Biochemist: The target is 6-carboxy-5,6,7,8-tetrahydropterin synthase from Anaerosporobacter, and the binder is an antibody Fv.

Target sequence: MKQDYDFIGKEVYMTKRFSFSAAHQLSGSTRHNDQLHGHNYTVSVTVKGFLNKDGFLIDFDKFESLLYTHVFFKLDHSVLNDHLEPLNPTVEVLTLYLYNEIETCLRICECTENLKIAEITVYETDSFSATIK

Starting design: VH: QVQLVQSGAEVKKPGASVKVSCKASGYISTNDLFSWVRQAPGQGLEWMGWILYAFGKTNYAQKLQGRVTMTTDTSTSTAYMELRSLRSDDTAVYYCARSDKAEGLYFDLWGRGTLVTVSS VL: DIQMTQSPSSVSASVGDRVTITCRASQGIFTFLAWYQQKPGKAPKLLIYAASKLQSGVPSRFSGSGSGTDFTLTISSLQPEDFATYYCQQYFTILLTFGGGTKVEIK

Structure prediction before any mutation:
């Protein structure tokens, strides 16, 4: 007996992790020594959206490709101060910056009807992260 | 204002190598990405690869993998492209061109080009 | 690799003519497309980026349009200095590609 699955209209959450290496210099009384230093950042981007009849998330592949080249490639091997000025480039501020950049990518690909951001988490280290939902 | 000054024309025999230089005058940002683009006589533009100037990270066109090496010398503000095992169809003008990685990988600044002639 | 196909390969035109050049990508590239002008013996010069944004110092008679796979460069009133070869280039991926070029010649 064939199972009668209808995947059209089923909403799923999908997470893709991205990595980049960047430096930053923080100002003020902080957890750091105020000198330029670097981190290997990991970013979990979770989106929610609908499956097509073949079981694929609608628009996810084009959205992922756009993020790689036009968000994360730009940050890789860079100084975050240049991207986030005049804001202090803390992991918290970076997380908000990435939310805005990723939302812009949704608009560029015209994906906002099919995909929405569910969660973004930025890991500055294995034990230190910031999240926006 | 930044200018890109390329090395002079070269004549090579098949099987040889050529190394073309591109010196940047003025400020170079950590976002500066340099591409090499060649143009055979009467033909279009062919992208060869890029190098992220400050860090030396490279990416090459698939057609040229194994024959091309791009390097930088940050002390002299110079980028280099070396093409090995030259063939007659490598005869071309070789341009260096700059992108701001933060803005996008289009070329807002070009060198004047270096003619490389490969003849037996 | 994303292939970029330009048409026509050449066009003959007179000063004052409206000239339209097209560029087609083998897959969707959104608006990540640039246009260049190249005169004989010279390096290419950036005209347009992001499909439609004019580079600083480029005359307003140049315009670009399109998204996805189909793009157009328009010269609204051709001037003597506009006789050149025009190239499109995609930068949606980090492996960059150019179109084959369109030569604009004097009639």
């Amino acid at each position: 007996m064939k199972q009668d699955y209808d995947f059209i209209g089923k909403e799923v959450y999908m997470t893709k992790r991205f990595s980049f290496s960047a430096a930053h210099q923080l100002s003020g009384s902080t957890r750091h020594n105020d000198q330029l230093h670097g981190h290997n950042y990991t970013v979990s981007v979770t989106v929610k959206g609908f499956l097509n009849k073949d079981g694929f998330l609608i628009d996810f592949d084009k959205f992922e490709s756009l993020l790689y080249t036009h968000v994360f490639f730009k940050l890789d091997h860079s100084v975050l101060n240049d991207h986030l000025e005049p804001l202090n480039p803390t992991v918290e501020v970076l997380t908000l910056y990435l939310y805005n950049e990723i939302e812009t990518c949704l608009r560029i690909c015209e994906c906002t009807e099919n995909l929405k951001i569910a969660e973004i988490t930025v890991y500055e280290t294995d034990s230190f992260s910031a999240t926006i939902k | 204002q930044v200018q890109l000054v390329q090395s002079g024309a070269e004549v090579k025999k098949p099987g040889a190598s050529v190394k073309v230089s591109c010196k940047a005058s003025g400020y170079i940002s950590t976002n500066d990405l340099f591409s090499w683009v060649r143009q055979a006589p009467g033909q279009g533009l062919e992208w060869m690869g890029w190098i992220l100037y400050a860090f030396g990270k490279t990416n090459y066109a698939q057609k040229l993998q194994g024959r091309v090496t791009m390097t930088t010398d940050t002390s002299t503000s110079t980028a280099y492209m070396e093409l090995r095992s030259l063939r007659s169809d490598d005869t071309a003008v070789y341009y260096c061109a700059r992108s701001d990685k933060a803005e996008g990988l289009y070329f807002d600044l070009w060198g004047r080009g270096t003619l490389v002639t490969v003849s037996s | 690799d994303i292939q970029m196909t330009q048409s026509p390969s050449s066009v003959s035109a007179s000063v004052g003519d409206r000239v339209t050049i097209t560029c087609r990508a083998s897959q969707g590239i959104f608006t990540f497309l640039a246009w260049y002008q190249q005169k004989p013996g010279k390096a290419p010069k950036l005209l347009i980026y992001a499909a439609s944004k004019l580079q600083s110092g480029v005359p307003s008679r140049f315009s670009g349009s399109g998204s996805g796979t189909d793009f157009t460069l328009t010269i609204s009133s051709l001037q003597p200095e506009d006789f050149a070869t025009y190239y499109c280039q995609q930068y949606f991926t980090i492996l960059l590609t150019f179109g084959g070029g369109t030569k604009v010649e004097i009639k």

Where does the antibody sit?

Structural biologist: On a largely helical patch. The heavy chain surrounds target F73 and reaches the loop carrying D76 and H77, while the light chain covers target L66, H70 and I108. Numbering is sequential along each chain, with no antibody scheme. All structures and binding outcomes here are computed rather than measured.

Biochemist: The starting Fv is our working design. What happens to affinity with light-chain Y91F?

Structural biologist: Predicted affinity holds steady. This CDR-L3 residue hydrogen-bonds to target H70 through its backbone, which phenylalanine does too, so the hydroxyl seems dispensable. The working design keeps tyrosine.

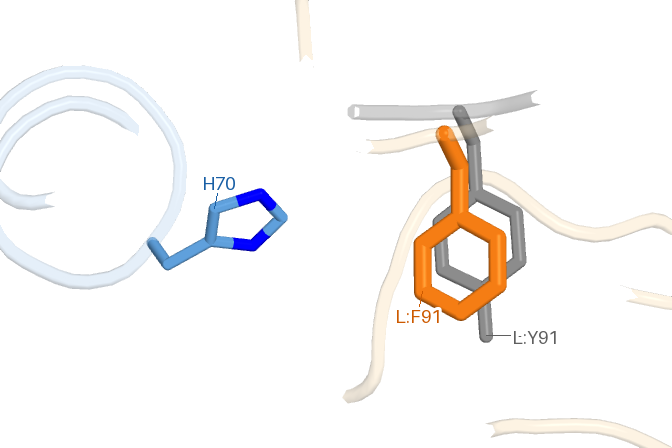
Light-chain Y91F beside target H70, with the old side chain gray, the new one orange and the target blue. Dashes in these pictures mark polar contacts in a single prediction; the description keeps to bonds found in a majority of the models.

Biochemist: Is heavy-chain K101R expected to enhance or reduce affinity?

Structural biologist: It is expected to enhance it, and joins the working design. In CDR-H3, lysine hydrogen-bonds to the backbone of target F73, K74 and D76 and rests against F73. Arginine bonds to the backbone of F73, D76 and H77 and lies against both F73 and K74, although heavy-chain L52 eases off target H77. Its broad guanidinium group probably suits the carbonyls exposed where the helix ends.

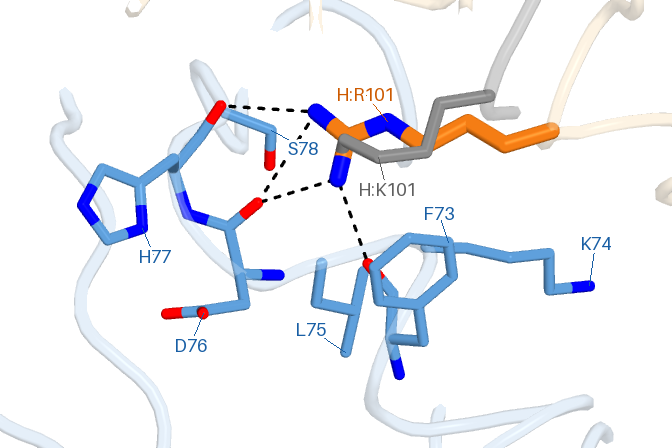
Heavy-chain K101R with target F73, K74, D76 and H77.

Biochemist: Good or bad for binding: heavy-chain F55G + light-chain F92W + light-chain T93S?

Structural biologist: Very bad, by prediction, so we drop them. Heavy-chain F55 leans on target H77; light-chain F92 covers target S65 and L66, and its neighbour T93 grazes target T69. The variant cannot be placed reliably. Losing one ring or enlarging another might spoil the fit, but the effects are inseparable.

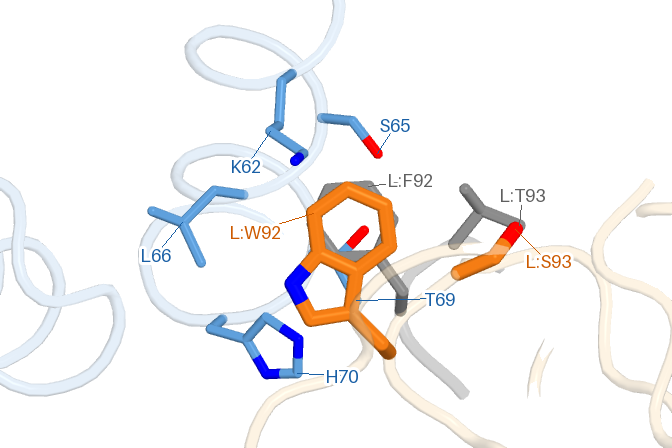
Light-chain F92W + T93S with target S65, L66, T69 and H70.

Biochemist: Would you expect heavy-chain W50I + heavy-chain F55L + light-chain G28Q to loosen the hold?

Structural biologist: Yes, the modelled hold loosens greatly, and the working design stays. In CDR-H2, W50 and F55 meet target F73 and H77 respectively, while light-chain G28 only brushes target K62. The new contacts are uncertain, though smaller aliphatic side chains may replace those ring contacts poorly.

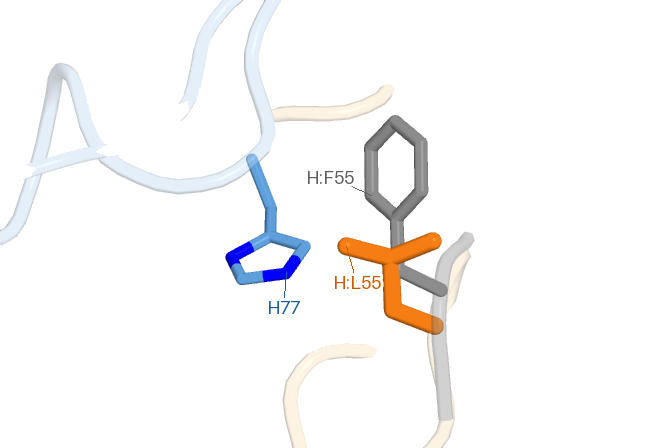
Heavy-chain F55L beside target H77.

Biochemist: True or false: light-chain F32V would cost some binding.

Structural biologist: True, a large loss is predicted, so phenylalanine stays. This CDR-L1 ring lies against target L66 and H70, and with valine no dependable binding arrangement emerges. Valine is probably too short to fill that space.

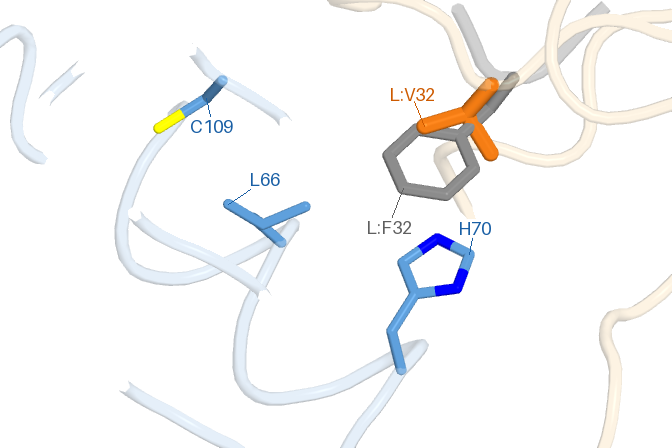
Light-chain F32V with target L66, H70 and C109.

Biochemist: What does heavy-chain A102G do to affinity?

Structural biologist: Computed affinity hardly moves. Alanine and glycine both just skim target K74, suggesting that this CDR-H3 methyl group adds little. We keep alanine.

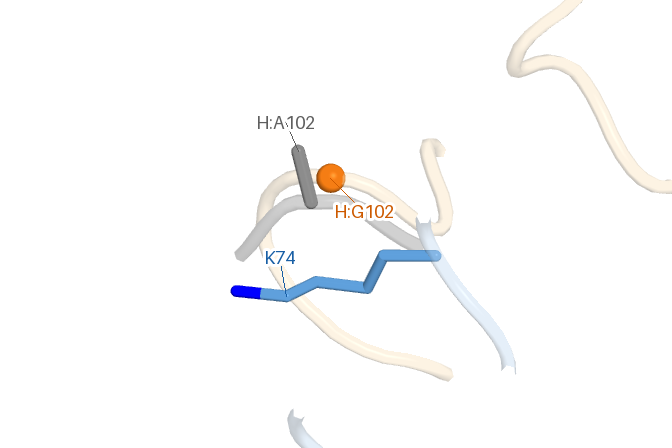
Heavy-chain A102G beside target K74.

Biochemist: Should heavy-chain F55N + K57E enhance or reduce affinity?

Structural biologist: Neither is expected, and the pair is not adopted. Asparagine maintains the contact phenylalanine makes with target H77. Glutamate, however, replaces a salt bridge to target D76 with two neighbouring negative charges. The contacts don't explain why that is tolerated; water may screen the charges, or the mutations may offset each other.

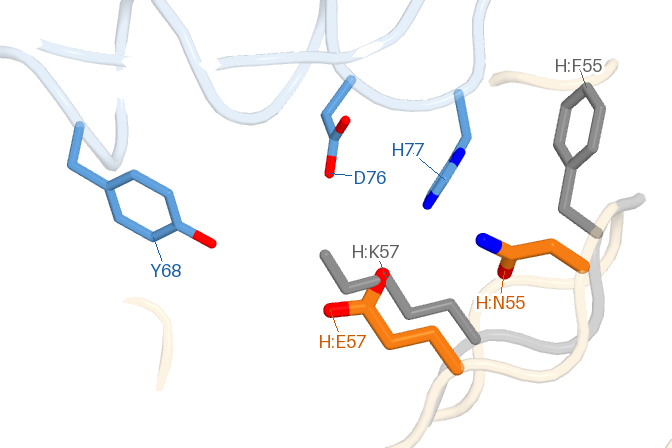
Heavy-chain F55N + K57E with target Y68, D76 and H77.

Biochemist: Is heavy-chain R101G good or bad for binding?

Structural biologist: It is predicted to be very bad, so arginine remains. Glycine has no side chain to reach the backbone of target F73, D76 and H77, and the antibody's position becomes uncertain. Extra loop flexibility could add to the cost.

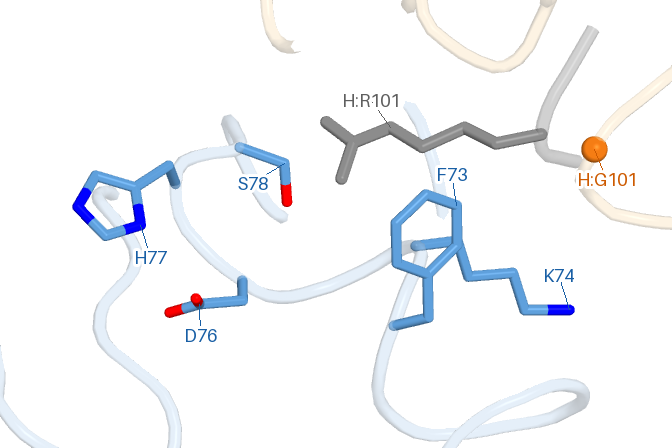
Heavy-chain R101G with target F73, K74, D76 and H77.

Biochemist: Would heavy-chain L33F + R101K loosen the hold?

Structural biologist: Yes, sharply in the prediction, and neither is kept. Leucine in CDR-H1 sits against target F73, whereas phenylalanine finds no stable contact. Lysine resumes its earlier backbone bonds. New contacts elsewhere, including a hydrogen bond from heavy-chain N31 to target H83, do not compensate. Giving up arginine probably explains part of the loss, and the missing leucine contact may explain more.

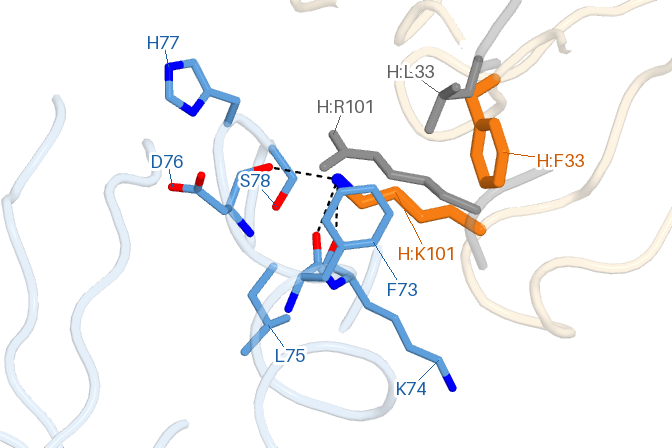
Heavy-chain L33F + R101K with target F73, K74, D76 and H77.

Biochemist: True or false: heavy-chain L52I + heavy-chain F55H + light-chain Y91F would sacrifice binding.

Structural biologist: False; predicted binding improves, and all three enter the working design. Histidine keeps a ring against target H77 and adds a hydrogen bond to it. Isoleucine, like the leucine it replaces, makes only glancing contacts, and light-chain F91 retains the backbone bond to target H70. The histidine is a plausible source of the gain, though no variant isolates it.

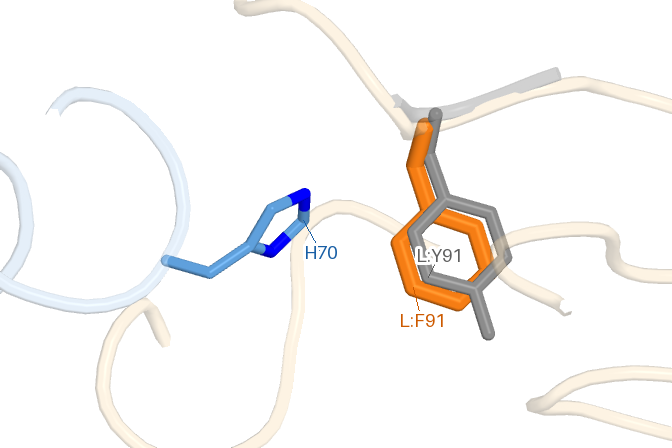
Light-chain Y91F next to target H70.

Biochemist: What happens to affinity with light-chain T31I + F91Y?

Structural biologist: Predicted affinity rises, and both are carried forward. Threonine in CDR-L1 scarcely reaches target I108, while isoleucine settles against it, pairing two hydrophobic side chains. The restored tyrosine keeps its backbone bond and now also presses against target H70. Since exchanging tyrosine and phenylalanine alone is neutral in the starting design, I suspect isoleucine matters more, but both may contribute.

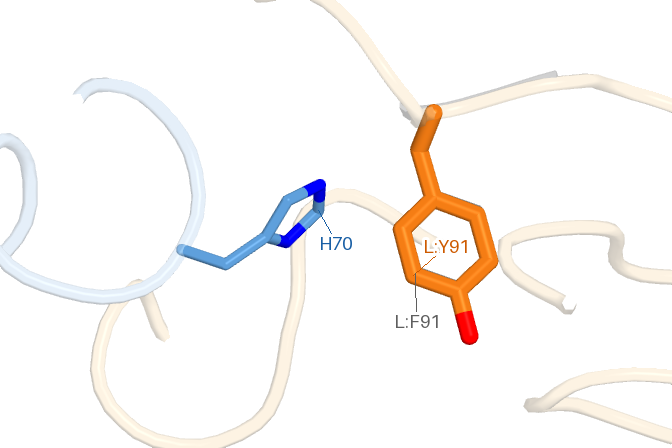
Light-chain F91Y beside target H70.

Biochemist: Is heavy-chain R101Q likely to enhance or reduce affinity?

Structural biologist: It is expected to reduce it greatly, so we retain arginine. Glutamine still lies against target F73 and K74 but loses the hydrogen bonds to the F73 and D76 backbone. Heavy-chain N31 also loses its bond to target H83, and light-chain Y91 its packing against target H70. Covering the surface seems insufficient; the shorter, neutral amide apparently cannot engage those carbonyls.

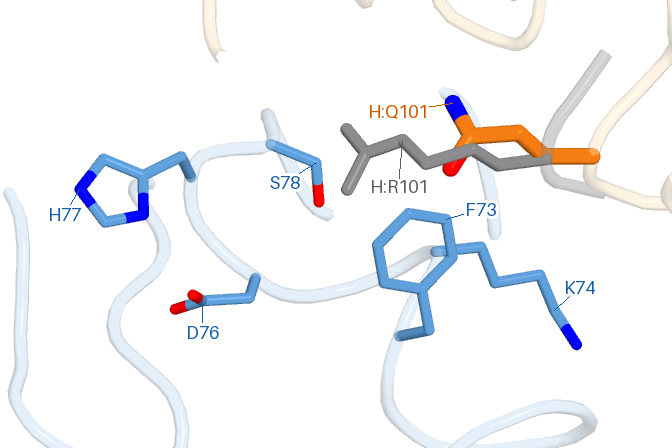
Heavy-chain R101Q with target F73, K74, D76 and H77.

Biochemist: Good or bad: heavy-chain H55T + heavy-chain R101Q + light-chain F30I?

Structural biologist: Very bad for predicted binding, and we set them aside. The mutations remove the histidine bonded to target H77, the arginine, and a ring spanning target K62, L66 and C109. No trustworthy placement shows what replaces those contacts. R101Q is very costly alone, so this says little about the other two.

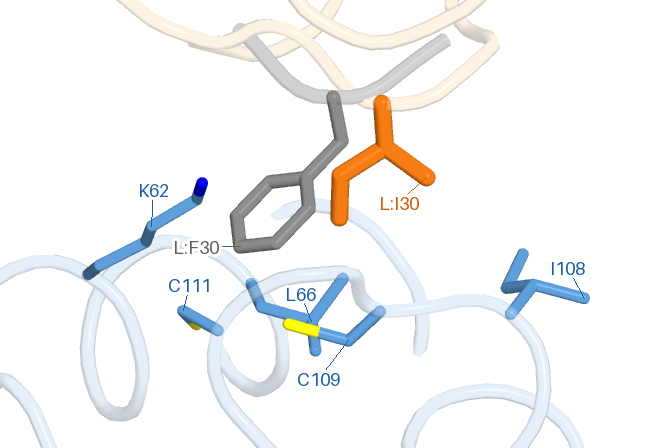
Light-chain F30I with target K62, L66, I108 and C109.

Biochemist: Would you expect a looser hold from heavy-chain L33W + light-chain I31D + light-chain T93S?

Structural biologist: Yes, a far looser one is predicted, leaving the working design unchanged. The original residues meet target F73, I108 and, faintly, T69 respectively, while the variant's contacts are unresolved. Tryptophan may crowd F73, and aspartate would put a charge beside hydrophobic I108, but neither explanation is tested separately.

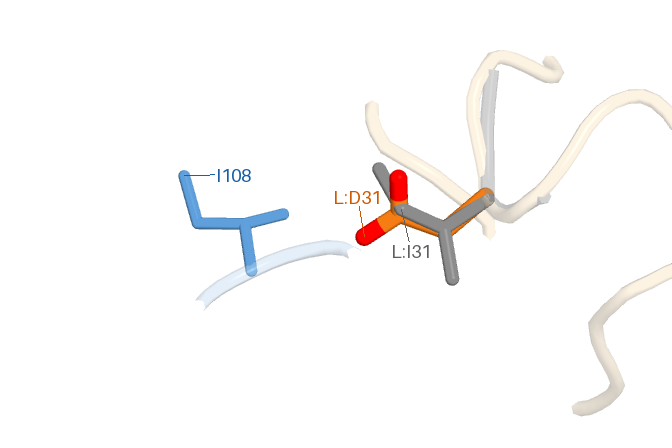
Light-chain I31D near target I108, with the variant laid onto the earlier design's pose.

Biochemist: True or false: heavy-chain N31F + heavy-chain R101V + light-chain F92L would cost binding.

Structural biologist: True, the computed loss is large, and none is adopted. Phenylalanine cannot reproduce asparagine's side-chain hydrogen bonding near target H83, nor valine arginine's bonds to the target backbone. Leucine removes the ring over target S65 and L66. With no reliable structure, I can only infer from the other variants that losing arginine contributes.

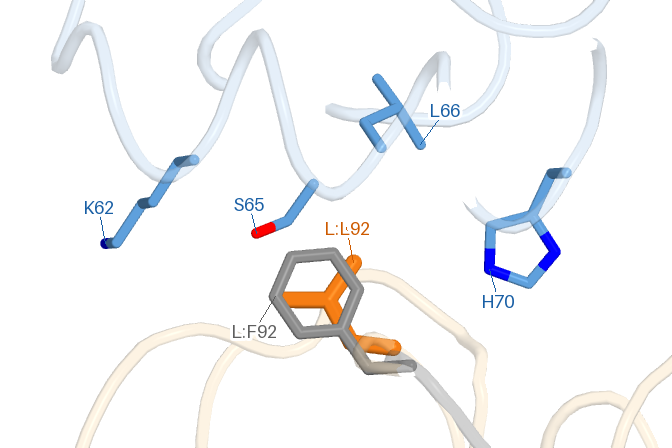
Light-chain F92L with target K62, S65, L66 and H70.

Biochemist: How does affinity respond to heavy-chain A102G + light-chain F32S?

Structural biologist: Modelled affinity falls steeply, so the pair is discarded. Glycine still skims target K74, but serine holds none of phenylalanine's contacts with target L66, H70 and C109. The surrounding interface shifts too: heavy-chain K57 trades its salt bridge with target D76 for a hydrogen bond to Y68. Given the earlier valine result, the missing ring is the likelier cause.

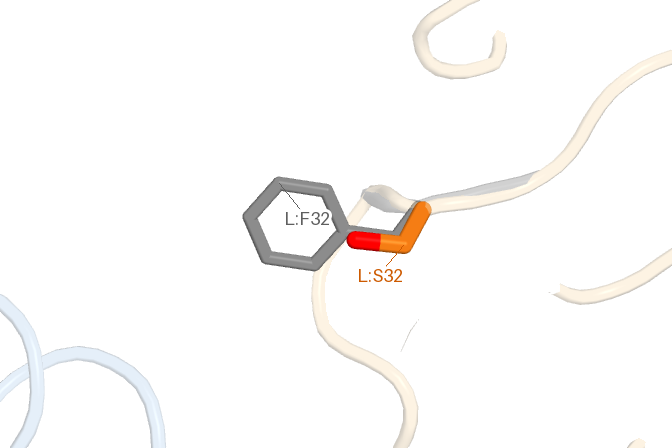
Light-chain F32S, with the old binder laid onto the new pose and no target residue close enough to draw.

Biochemist: And is heavy-chain A102G alone enhancing or reducing in this working design?

Structural biologist: It is expected to be neither, and alanine stays. The faint contact with target K74 persists, and heavy-chain N31 loses its bond to target H83 without evident cost. That points to light-chain F32S as the source of the previous loss.

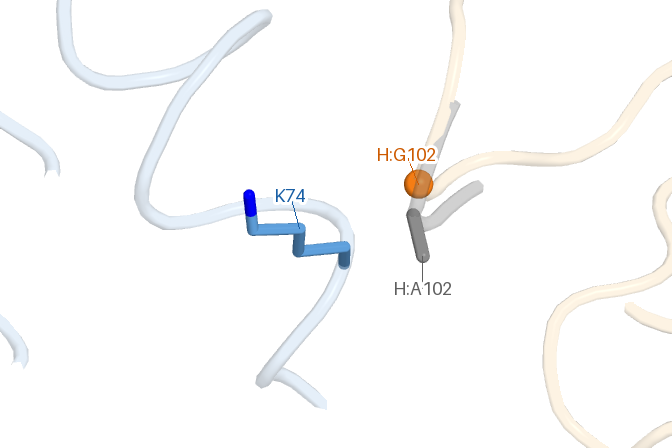
Heavy-chain A102G next to target K74.

Biochemist: Which design comes out best overall?

Structural biologist: The one carrying heavy-chain L52I + F55H + K101R and light-chain T31I, with light-chain 91 back to tyrosine. Its predicted binding is far better than the starting design's, and its interface is modelled with confidence.

Final design: VH: QVQLVQSGAEVKKPGASVKVSCKASGYISTNDLFSWVRQAPGQGLEWMGWIIYAHGKTNYAQKLQGRVTMTTDTSTSTAYMELRSLRSDDTAVYYCARSDRAEGLYFDLWGRGTLVTVSS VL: DIQMTQSPSSVSASVGDRVTITCRASQGIFIFLAWYQQKPGKAPKLLIYAASKLQSGVPSRFSGSGSGTDFTLTISSLQPEDFATYYCQQYFTILLTFGGGTKVEIK

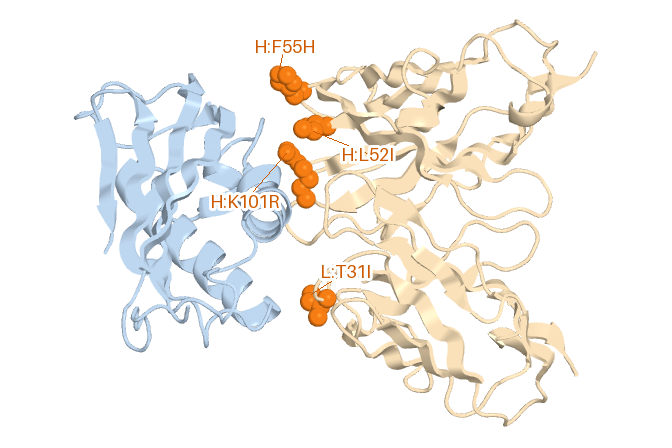
The whole final complex, with the target pale blue, the binder pale orange and side chains that differ from the start as orange spheres.

Biochemist: So what does this target want from a binder?

Structural biologist: The predictions most clearly favor two features. One is arginine at heavy-chain 101, donating hydrogen bonds to the backbone of target F73 and D76; lysine does less well, and glutamine or glycine far worse. The other is phenylalanine at light-chain 32, against target L66 and H70, where small replacements should be avoided.

Combined mutations give more tentative support to hydrophobic isoleucine at light-chain 31, facing target I108, and hydrogen-bonding histidine at heavy-chain 55, facing target H77. They also favor keeping heavy-chain L33 and W50 around target F73, and light-chain F92 over target L66. Avoid extra bulk at heavy-chain 33 and a negative charge at light-chain 31. The heavy-chain A102 methyl and light-chain Y91 hydroxyl appear to matter little.